Designing a minibinder against a DUF488 family protein

The target is a DUF488 family protein from a Gammaproteobacteria bacterium.

Target sequence: MPIRCTKHVYAPPEADDGCRIIVMRRYPRGVAKWRAHGFLPELAPTLPLVHWYHEQKNAIEAQWHNADPERFGTEIARFWRVYSRRYLSEMRRQRPLIEWLSALERDFGLTLTLLCACHDHRLCHRSLLADLIAESPARRPRR

Starting binder sequence: MTREEKLEKLMKKIRKVAKSESQFESLVKIMSVLLNKLIDNGDDDDFDKFFDIMEEMLERFEKR

The predicted pose of the binder on its target:
């Protein structure tokens, strides 16, 4: 089974990347078109959610990162649960596209690599999207 | 139908259902990566499966 991968959009392309898909709201500056096979901004969070993400994460970092590392950890985890719920709610509108990507990977063994500019993939929609593609039906649903 | 005729029909369907030029180009390029993989393997059953699955998925796009 091919493994879905996530990478930073500026990381060098590798042969094992297979089909490279940029999942950012805007096309990244300095990335030539040959570096990716797809640009699907509808799989990126909306601008209001991006704004909320940065505002909340910056506030948590400023308040707790140095002062109380244990509290910082719990606040980040709570923030991430809220963000994840909101992002997945937005992706319900993209179900046909996500199911199509899932079928390509599951039914044909096509490796998909999701690209975005987040520094930490564990706090990035590309990880949530990768899980969502893996959990969707990979073949035609039963009628 | 020939494979070329099936591909042309499929491309017209993608054009019809894509919501933007970016989505159209992406679907075509992604599909091309898969097609090149199938051509290299030379398995006729995989080609038939490919067309069946692509038509079914594009029908879901059309109905949304």
């Amino acid at each position: 089974m091919p493994i879905r991968c996530t990478k930073h959009v500026y990381a060098p392309p590798e042969a094992d990347d297979g089909c490279r898909i940029i999942v950012m709201r805007r096309y990244p500056r300095g990335v030539a078109k040959w570096r990716a096979h797809g640009f699907l901004p509808e799989l990126a969070p909306t601008l209001p959610l991006v704004h909320w993400y940065h505002e909340q994460k910056n506030a948590i970092e400023a308040q707790w990162h140095n002062a109380d590392p244990e509290r910082f950890g719990t606040e980040i985890a709570r923030f991430w649960r809220v963000y994840s719920r909101r992002y997945l709610s937005e992706m319900r509108r993209q179900r046909p596209l996500i199911e199509w990507l899932s079928a390509l990977e599951r039914d044909f063994g096509l490796t998909l690599t999701l690209l975005c500019a987040c520094h930490d993939h564990r706090l990035c929609h590309r990880s949530l999207l990768a899980d969502l593609i893996a959990e969707s039906p990979a073949r035609r649903p039963r009628r | 139908m020939t494979r070329e005729e099936k591909l042309e029909k499929l491309m017209k369907k993608i054009r019809k259902v894509a919501k933007s030029e970016s989505q159209f180009e992406s679907l075509v390029k992604i599909m091309s990566v898969l097609l090149n993989k199938l051509i290299d393997n030379g398995d006729d059953d995989d080609f038939d499966k490919f067309f069946d699955i692509m038509e079914e998925m594009l029908e879901r796009f059309e109905k949304r």

All structures and binding effects described here are inferred by computation rather than observed in experiments.

1. Problem: Suppose the starting binder receives K37E, K49N and R60M. What happens to predicted binding? Solution: It decreases, and the starting design remains the incumbent. In the binder's second helix, Lys37 hydrogen-bonds to the backbone of target Phe108 and Gly109. In the third, Lys49 bonds to the backbone of target Asp107, and Arg60 forms a salt bridge with target Glu99. Glu37 and Asn49 make no lasting contact, while Met60 only rests against Glu99. These losses probably outweigh a new salt bridge from binder Glu56 to target Arg142, though no single mutation can be blamed.

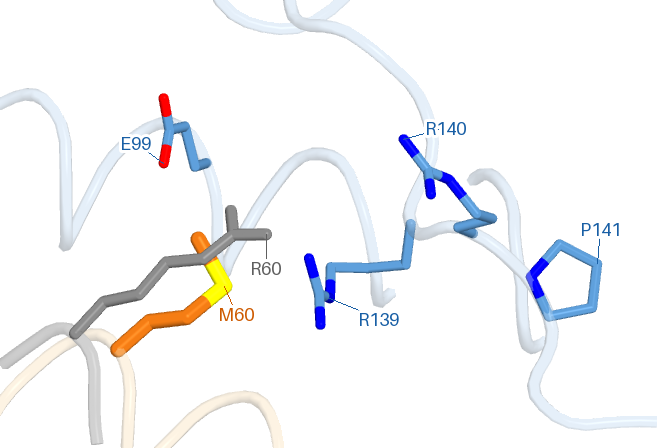
R60M is shown near target Glu99, Arg139 and Arg140, with the old side chain gray, the new one orange and target residues blue. Dashes in these pictures mark polar contacts in a single prediction; the description keeps to bonds found in a majority of the models.

2. Problem: Can M57I be regarded as beneficial for engaging the target? Solution: No, it is predicted to be inconsequential, and the incumbent stays. Methionine and isoleucine both lie against target Trp100 from the binder's third helix, so either hydrophobic shape seems able to cover that ring. Binder Lys37 loses its hydrogen bond to target Gly109 at little apparent cost.

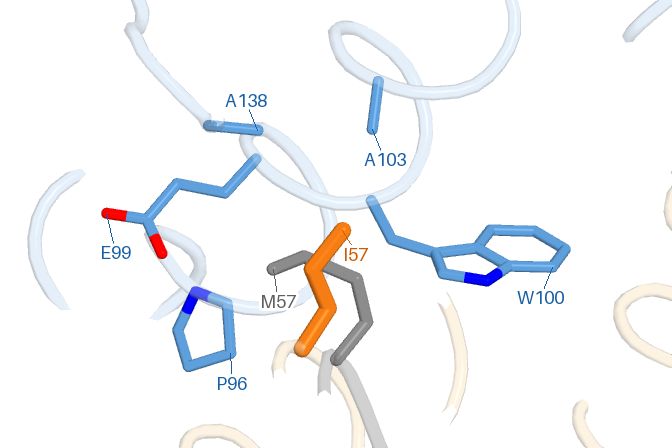
M57I is shown with target Pro96, Glu99, Trp100 and Ala103.

3. Problem: Does I53V belong among the stronger binders, the weaker ones or the unchanged? Solution: It is predicted to be stronger, and becomes the incumbent. Ile53, in the binder's third helix, touches target Asp107 and Phe108, whereas valine touches only Phe108. The shorter side chain may fit more comfortably, keeping the aromatic contact without pressing a nonpolar group against an acidic residue.

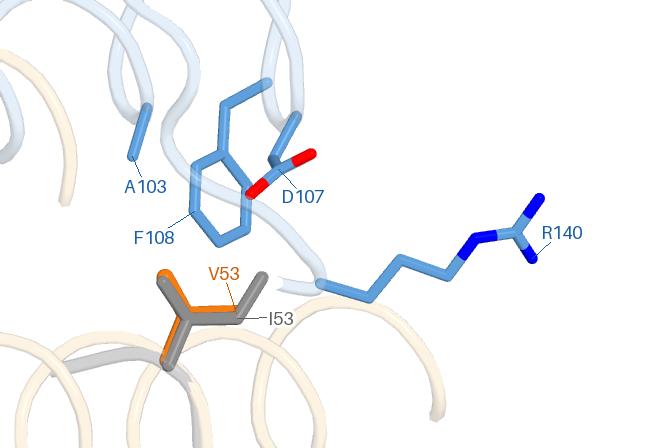
I53V is shown with target Ala103, Asp107 and Phe108.

4. Problem: Is the binder with Q23L expected to be weaker or stronger? Solution: Neither, so the incumbent is kept. Gln23, in the binder's second helix, hydrogen-bonds to target Glu42. Leucine cannot make that bond and only grazes target Leu40 and Glu42. The bond from binder Lys37 to target Gly109 also disappears, which suggests that neither is essential.

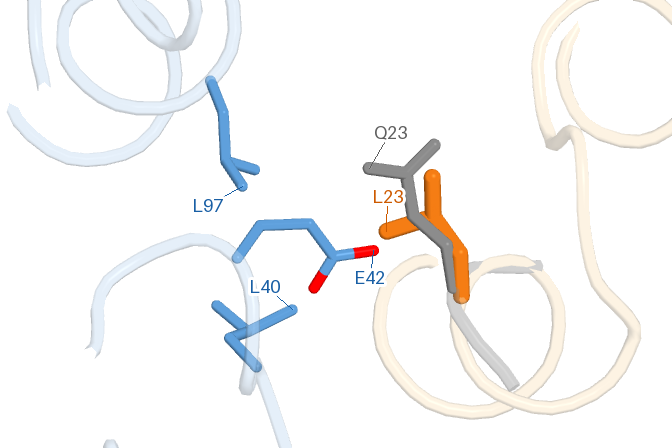
Q23L is shown with target Leu40, Glu42 and Leu97.

5. Problem: Is the R60D candidate going to bind the target worse? Solution: Yes, the prediction is worse, and the mutation is dropped. Binder Arg60 pairs with target Glu99, but the short, acidic aspartate merely brushes target Arg140. Binder Lys49 also stops resting against target Asp107. With only one mutation made, the lost salt bridge is a plausible cause in this incumbent.

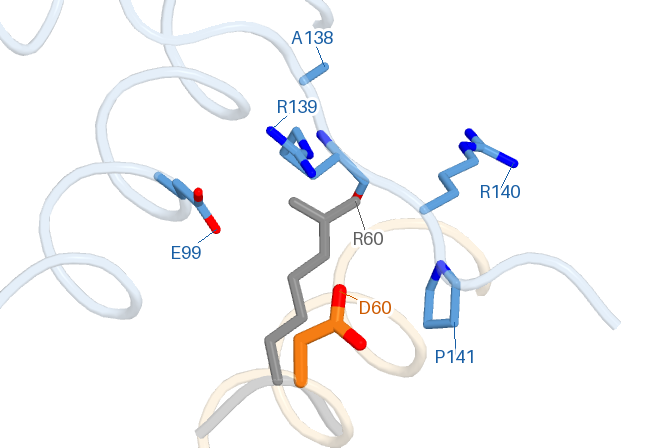
R60D is shown with target Glu99, Arg139, Arg140 and Pro141.

6. Problem: If F61W is introduced, what happens to modelled binding? Solution: It increases, and this candidate takes over, carrying I53V with it. Near the end of the binder's third helix, Phe61 covers target Pro96 and Leu97. Tryptophan keeps both and reaches Trp100 as well, so its larger ring probably fills this hydrophobic patch more fully. Binder Ile30 and Val33 gain contact with target Leu101 and Leu110, respectively, and binder Arg64 forms a salt bridge with Glu99. The gain comes even though binder Gln23 lets go of target Glu42 and binder Lys49 of target Asp107.

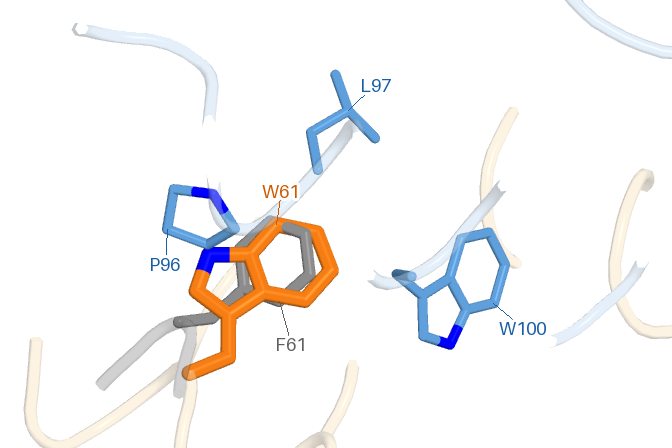
F61W is shown with target Pro96, Leu97 and Trp100.

7. Problem: With Trp61 in place, does M57I benefit the interaction? Solution: No, the computed effect is again negligible, and Met57 is retained. In this incumbent the methionine touches target Trp100 and Ala103, while isoleucine touches Trp100 and Arg139. The shared contact with the tryptophan appears to matter more than which neighbor is reached.

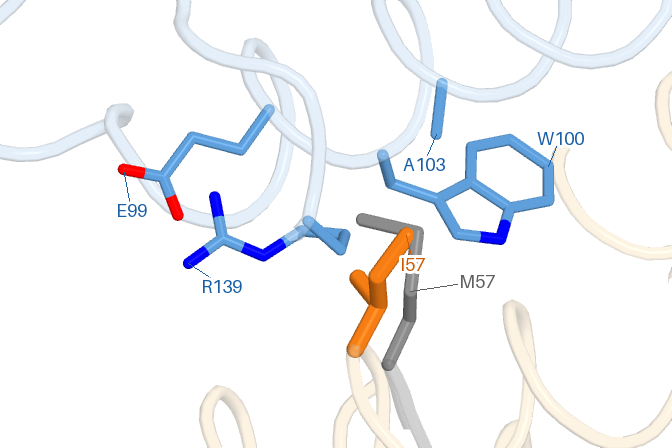
M57I is shown with target Trp100, Ala103 and Arg139.

8. Problem: Where does S26L fall: stronger binder, weaker binder or no change? Solution: It is predicted to be much weaker, and is discarded. Ser26, in the binder's second helix, nestles against target Gly38 and Leu40 and hydrogen-bonds to the backbone of Phe39. With leucine, no reliable bound arrangement emerges, so there are no new contacts to inspect. A likely explanation is that this close approach to the target's loop needs a small side chain able to hydrogen-bond.

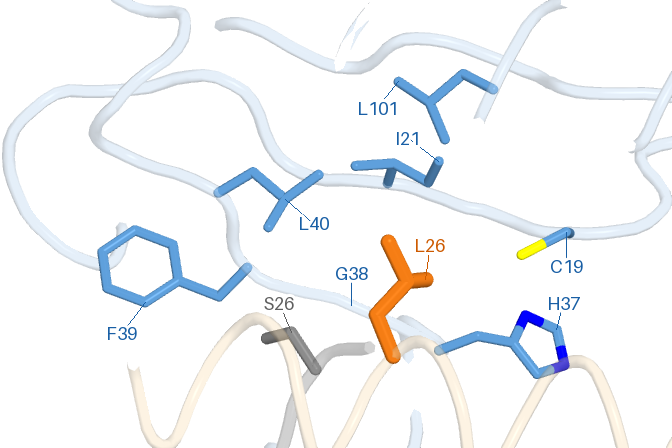
S26L is shown with target Gly38, Phe39 and Leu40.

9. Problem: Weaker or stronger: the candidate with I30G, K49E and E56M? Solution: Far weaker in the prediction, so the incumbent holds. Ile30, in the binder's second helix, sits among target Cys19, Ile21, Gly38, Trp100 and Leu101. Glycine has no side chain to fill that space and only skims target Leu97 and Leu104. The binder shifts, its Ser26 leaves the target's loop, and its Lys29 pairs with target Glu42. Binder Glu49 leans on target Phe108, while position 56 stays unengaged. The emptied hydrophobic site is the likeliest cause, although I30G is not tested alone.

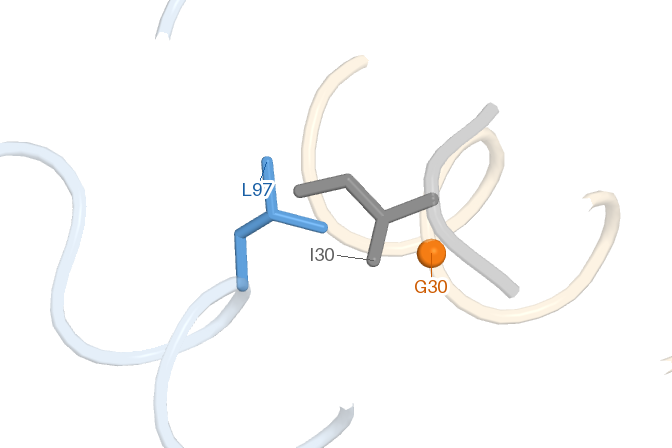
I30G is shown near target Leu97, with the old binder overlaid on the new pose.

10. Problem: Will a candidate carrying L34S, E56D and W61P bind worse? Solution: Yes, it is expected to, and none of these mutations is kept. Leu34, in the binder's second helix, lies against target Phe108 and Leu110, which the small, polar serine hardly reaches. Pro61 gives up the tryptophan's hold on target Pro96, Leu97 and Trp100, and may disturb the helix, since binder Arg64 also loses Pro96 and Glu99. Position 56 makes no lasting contact either way. Reduced hydrophobic coverage could explain the decline, but the shares of the mutations cannot be separated.

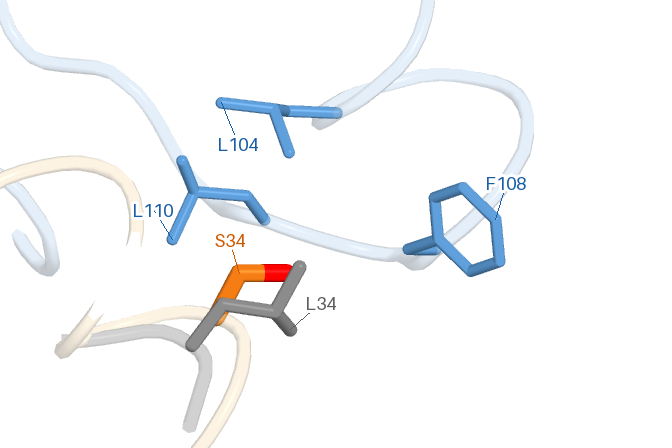
L34S is shown with target Leu104, Phe108 and Leu110.

11. Problem: Suppose E56I is introduced by itself. How does predicted binding respond? Solution: It stays put, as does the incumbent. Glu56, in the binder's third helix, has no regular partner, and isoleucine only grazes target Pro141. Binder Lys49 regains target Asp107, while binder Val33 loses target Leu110. A hydrophobic side chain seems to offer little where it has so little surface to cover.

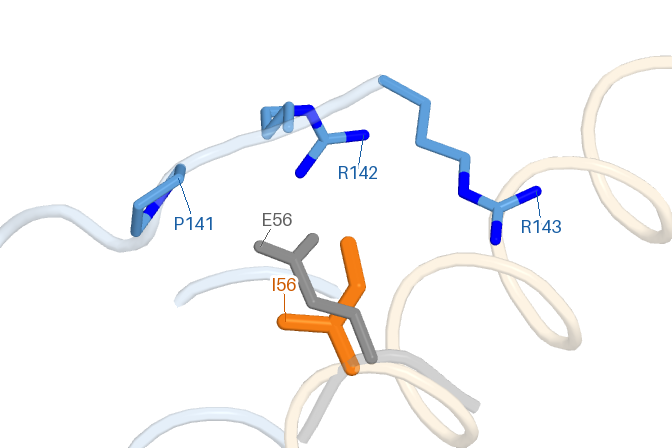
E56I is shown with target Pro141, Arg142 and Arg143.

12. Problem: Can M31R, V33N and R60L together be considered helpful? Solution: No, they are predicted to be severely detrimental, and are rejected. In the binder's second helix, Met31 touches target Trp100, and Val33 meets target Cys19, His37 and Leu110. Binder Arg60 has no persistent contact in this incumbent. The candidate yields no trustworthy pose. Placing charged and polar groups against largely nonpolar surfaces is a reasonable suspect, though none of these mutations is isolated.

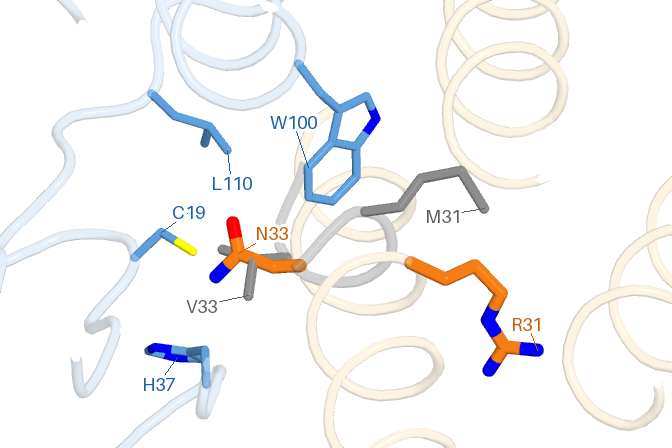
V33N and M31R are shown with target Cys19, His37, Trp100 and Leu110.

13. Problem: Should S26Y be sorted as stronger, weaker or unchanged? Solution: Its computed binding is much weaker, so Ser26 stays. Tyrosine still touches target Gly38, but loses Leu40 and the hydrogen bond to the Phe39 backbone. Binder Ile30 also parts from target Leu101, while binder Val53 picks up target Asp107. Together with S26L, this suggests a tight site, where a hydroxyl at the end of a large ring cannot stand in for serine's.

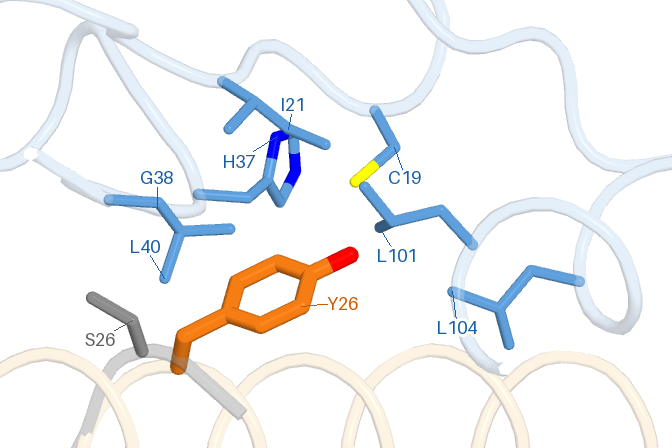
S26Y is shown with target His37, Gly38, Leu40 and Leu101.

14. Problem: Does K19R make the modelled binder weaker or stronger? Solution: Neither, and the incumbent continues. Lys19 lies in a binder loop and has only glancing contact with target Arg93, while arginine finds no lasting partner. The swap preserves the charge at a peripheral position, which probably explains its lack of effect.

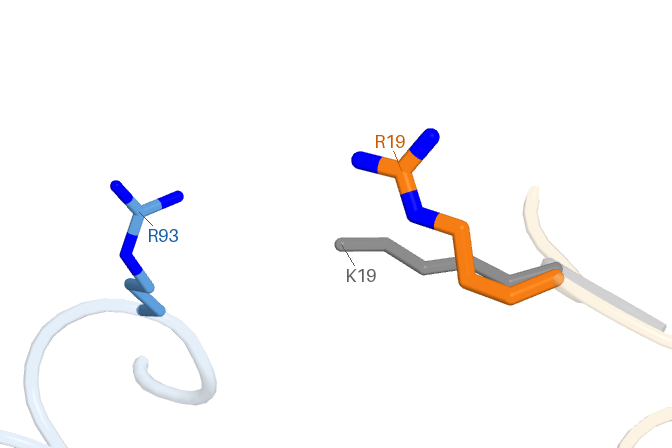
K19R is shown with target Arg93.

15. Problem: Is the candidate with F47I, K49R and R60E going to bind worse? Solution: No, it is predicted to bind better, and becomes the incumbent with all three mutations. They lie in the binder's third helix. Lys49 only brushes target Phe108, whereas Arg49 rests against it and hydrogen-bonds to the backbone of target Asp107. Positions 47 and 60 have no consistent contact before or after, and binder Val33 loses target Leu110. Arginine's reach may account for the gain, but it is not tested alone. An acid at position 60 may be tolerated now because there is no longer a salt bridge there to lose.

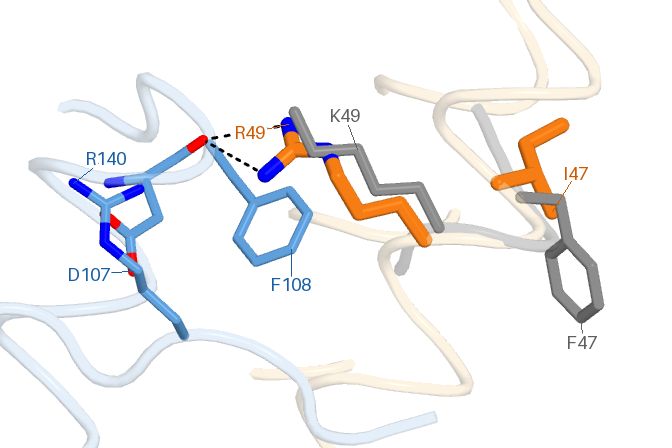
K49R and F47I are shown with target Asp107, Phe108 and Arg140.

16. Problem: If R49L, D52F and E59L are introduced, what becomes of predicted binding? Solution: It holds roughly level, and the incumbent is retained. Binder Leu49 keeps the contact with target Phe108 but loses the bond to Asp107. Positions 52 and 59, also in the third helix, remain unengaged, and binder Arg64 comes near the like-charged target Arg95. The result cautions against crediting the previous gain to the Arg49 hydrogen bond alone.

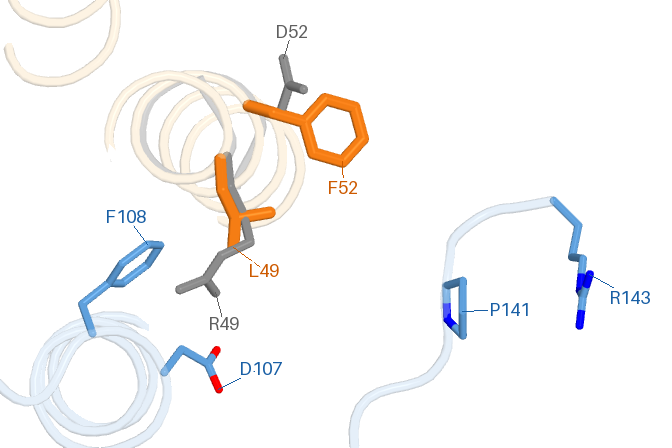
R49L and D52F are shown with target Asp107, Phe108, Pro141 and Arg143.

The best design overall is candidate 15, which carries F47I, K49R, I53V, R60E and F61W. It is predicted to bind far better than the starting design, with a confidently modelled interface.

Final binder sequence: MTREEKLEKLMKKIRKVAKSESQFESLVKIMSVLLNKLIDNGDDDDIDRFFDVMEEMLEEWEKR

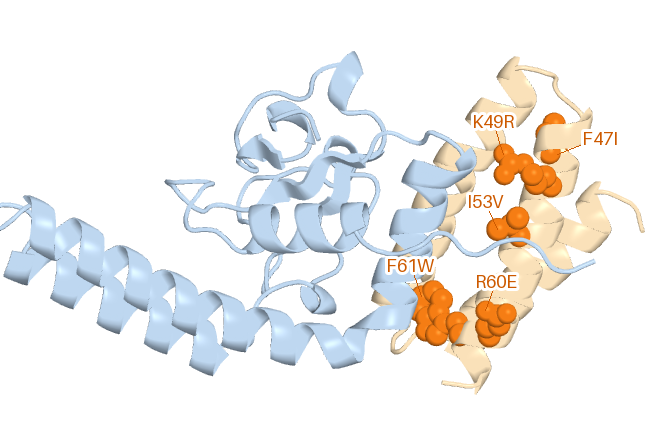
The final complex is shown with the target pale blue, the binder pale orange and the side chains that differ from the start as orange spheres.

For this target, the predictions favor broad hydrophobic coverage from the binder's second and third helices. Binder Leu27, Ile30, Met31, Met54, Met57 and Trp61 gather around target Trp100, with Ile30 also reaching Cys19, Ile21 and Leu101. Tryptophan is preferred to phenylalanine at position 61, while position 57 accepts methionine or isoleucine. Around target Phe108, the favored arrangement has binder Leu34, Phe50 and the compact Val53, with a side chain at position 49 that can lie against the ring.

Among the polar contacts, the clearest preference is for serine at binder position 26, bonded to the backbone of target Phe39. Binder Lys37 and Arg49 also bond to the target's backbone, though these bonds appear more dispensable. Target Glu99 seems to favor a positive partner, supplied first by binder Arg60 and finally by Arg64.

The predictions argue against bulky side chains at binder position 26. Less directly, because the mutations come in groups, they discourage glycine at 30, polar or charged residues at 31, 33 and 34, and proline at 61. The single substitutions tried at binder positions 19, 23 and 56 bring no predicted gain.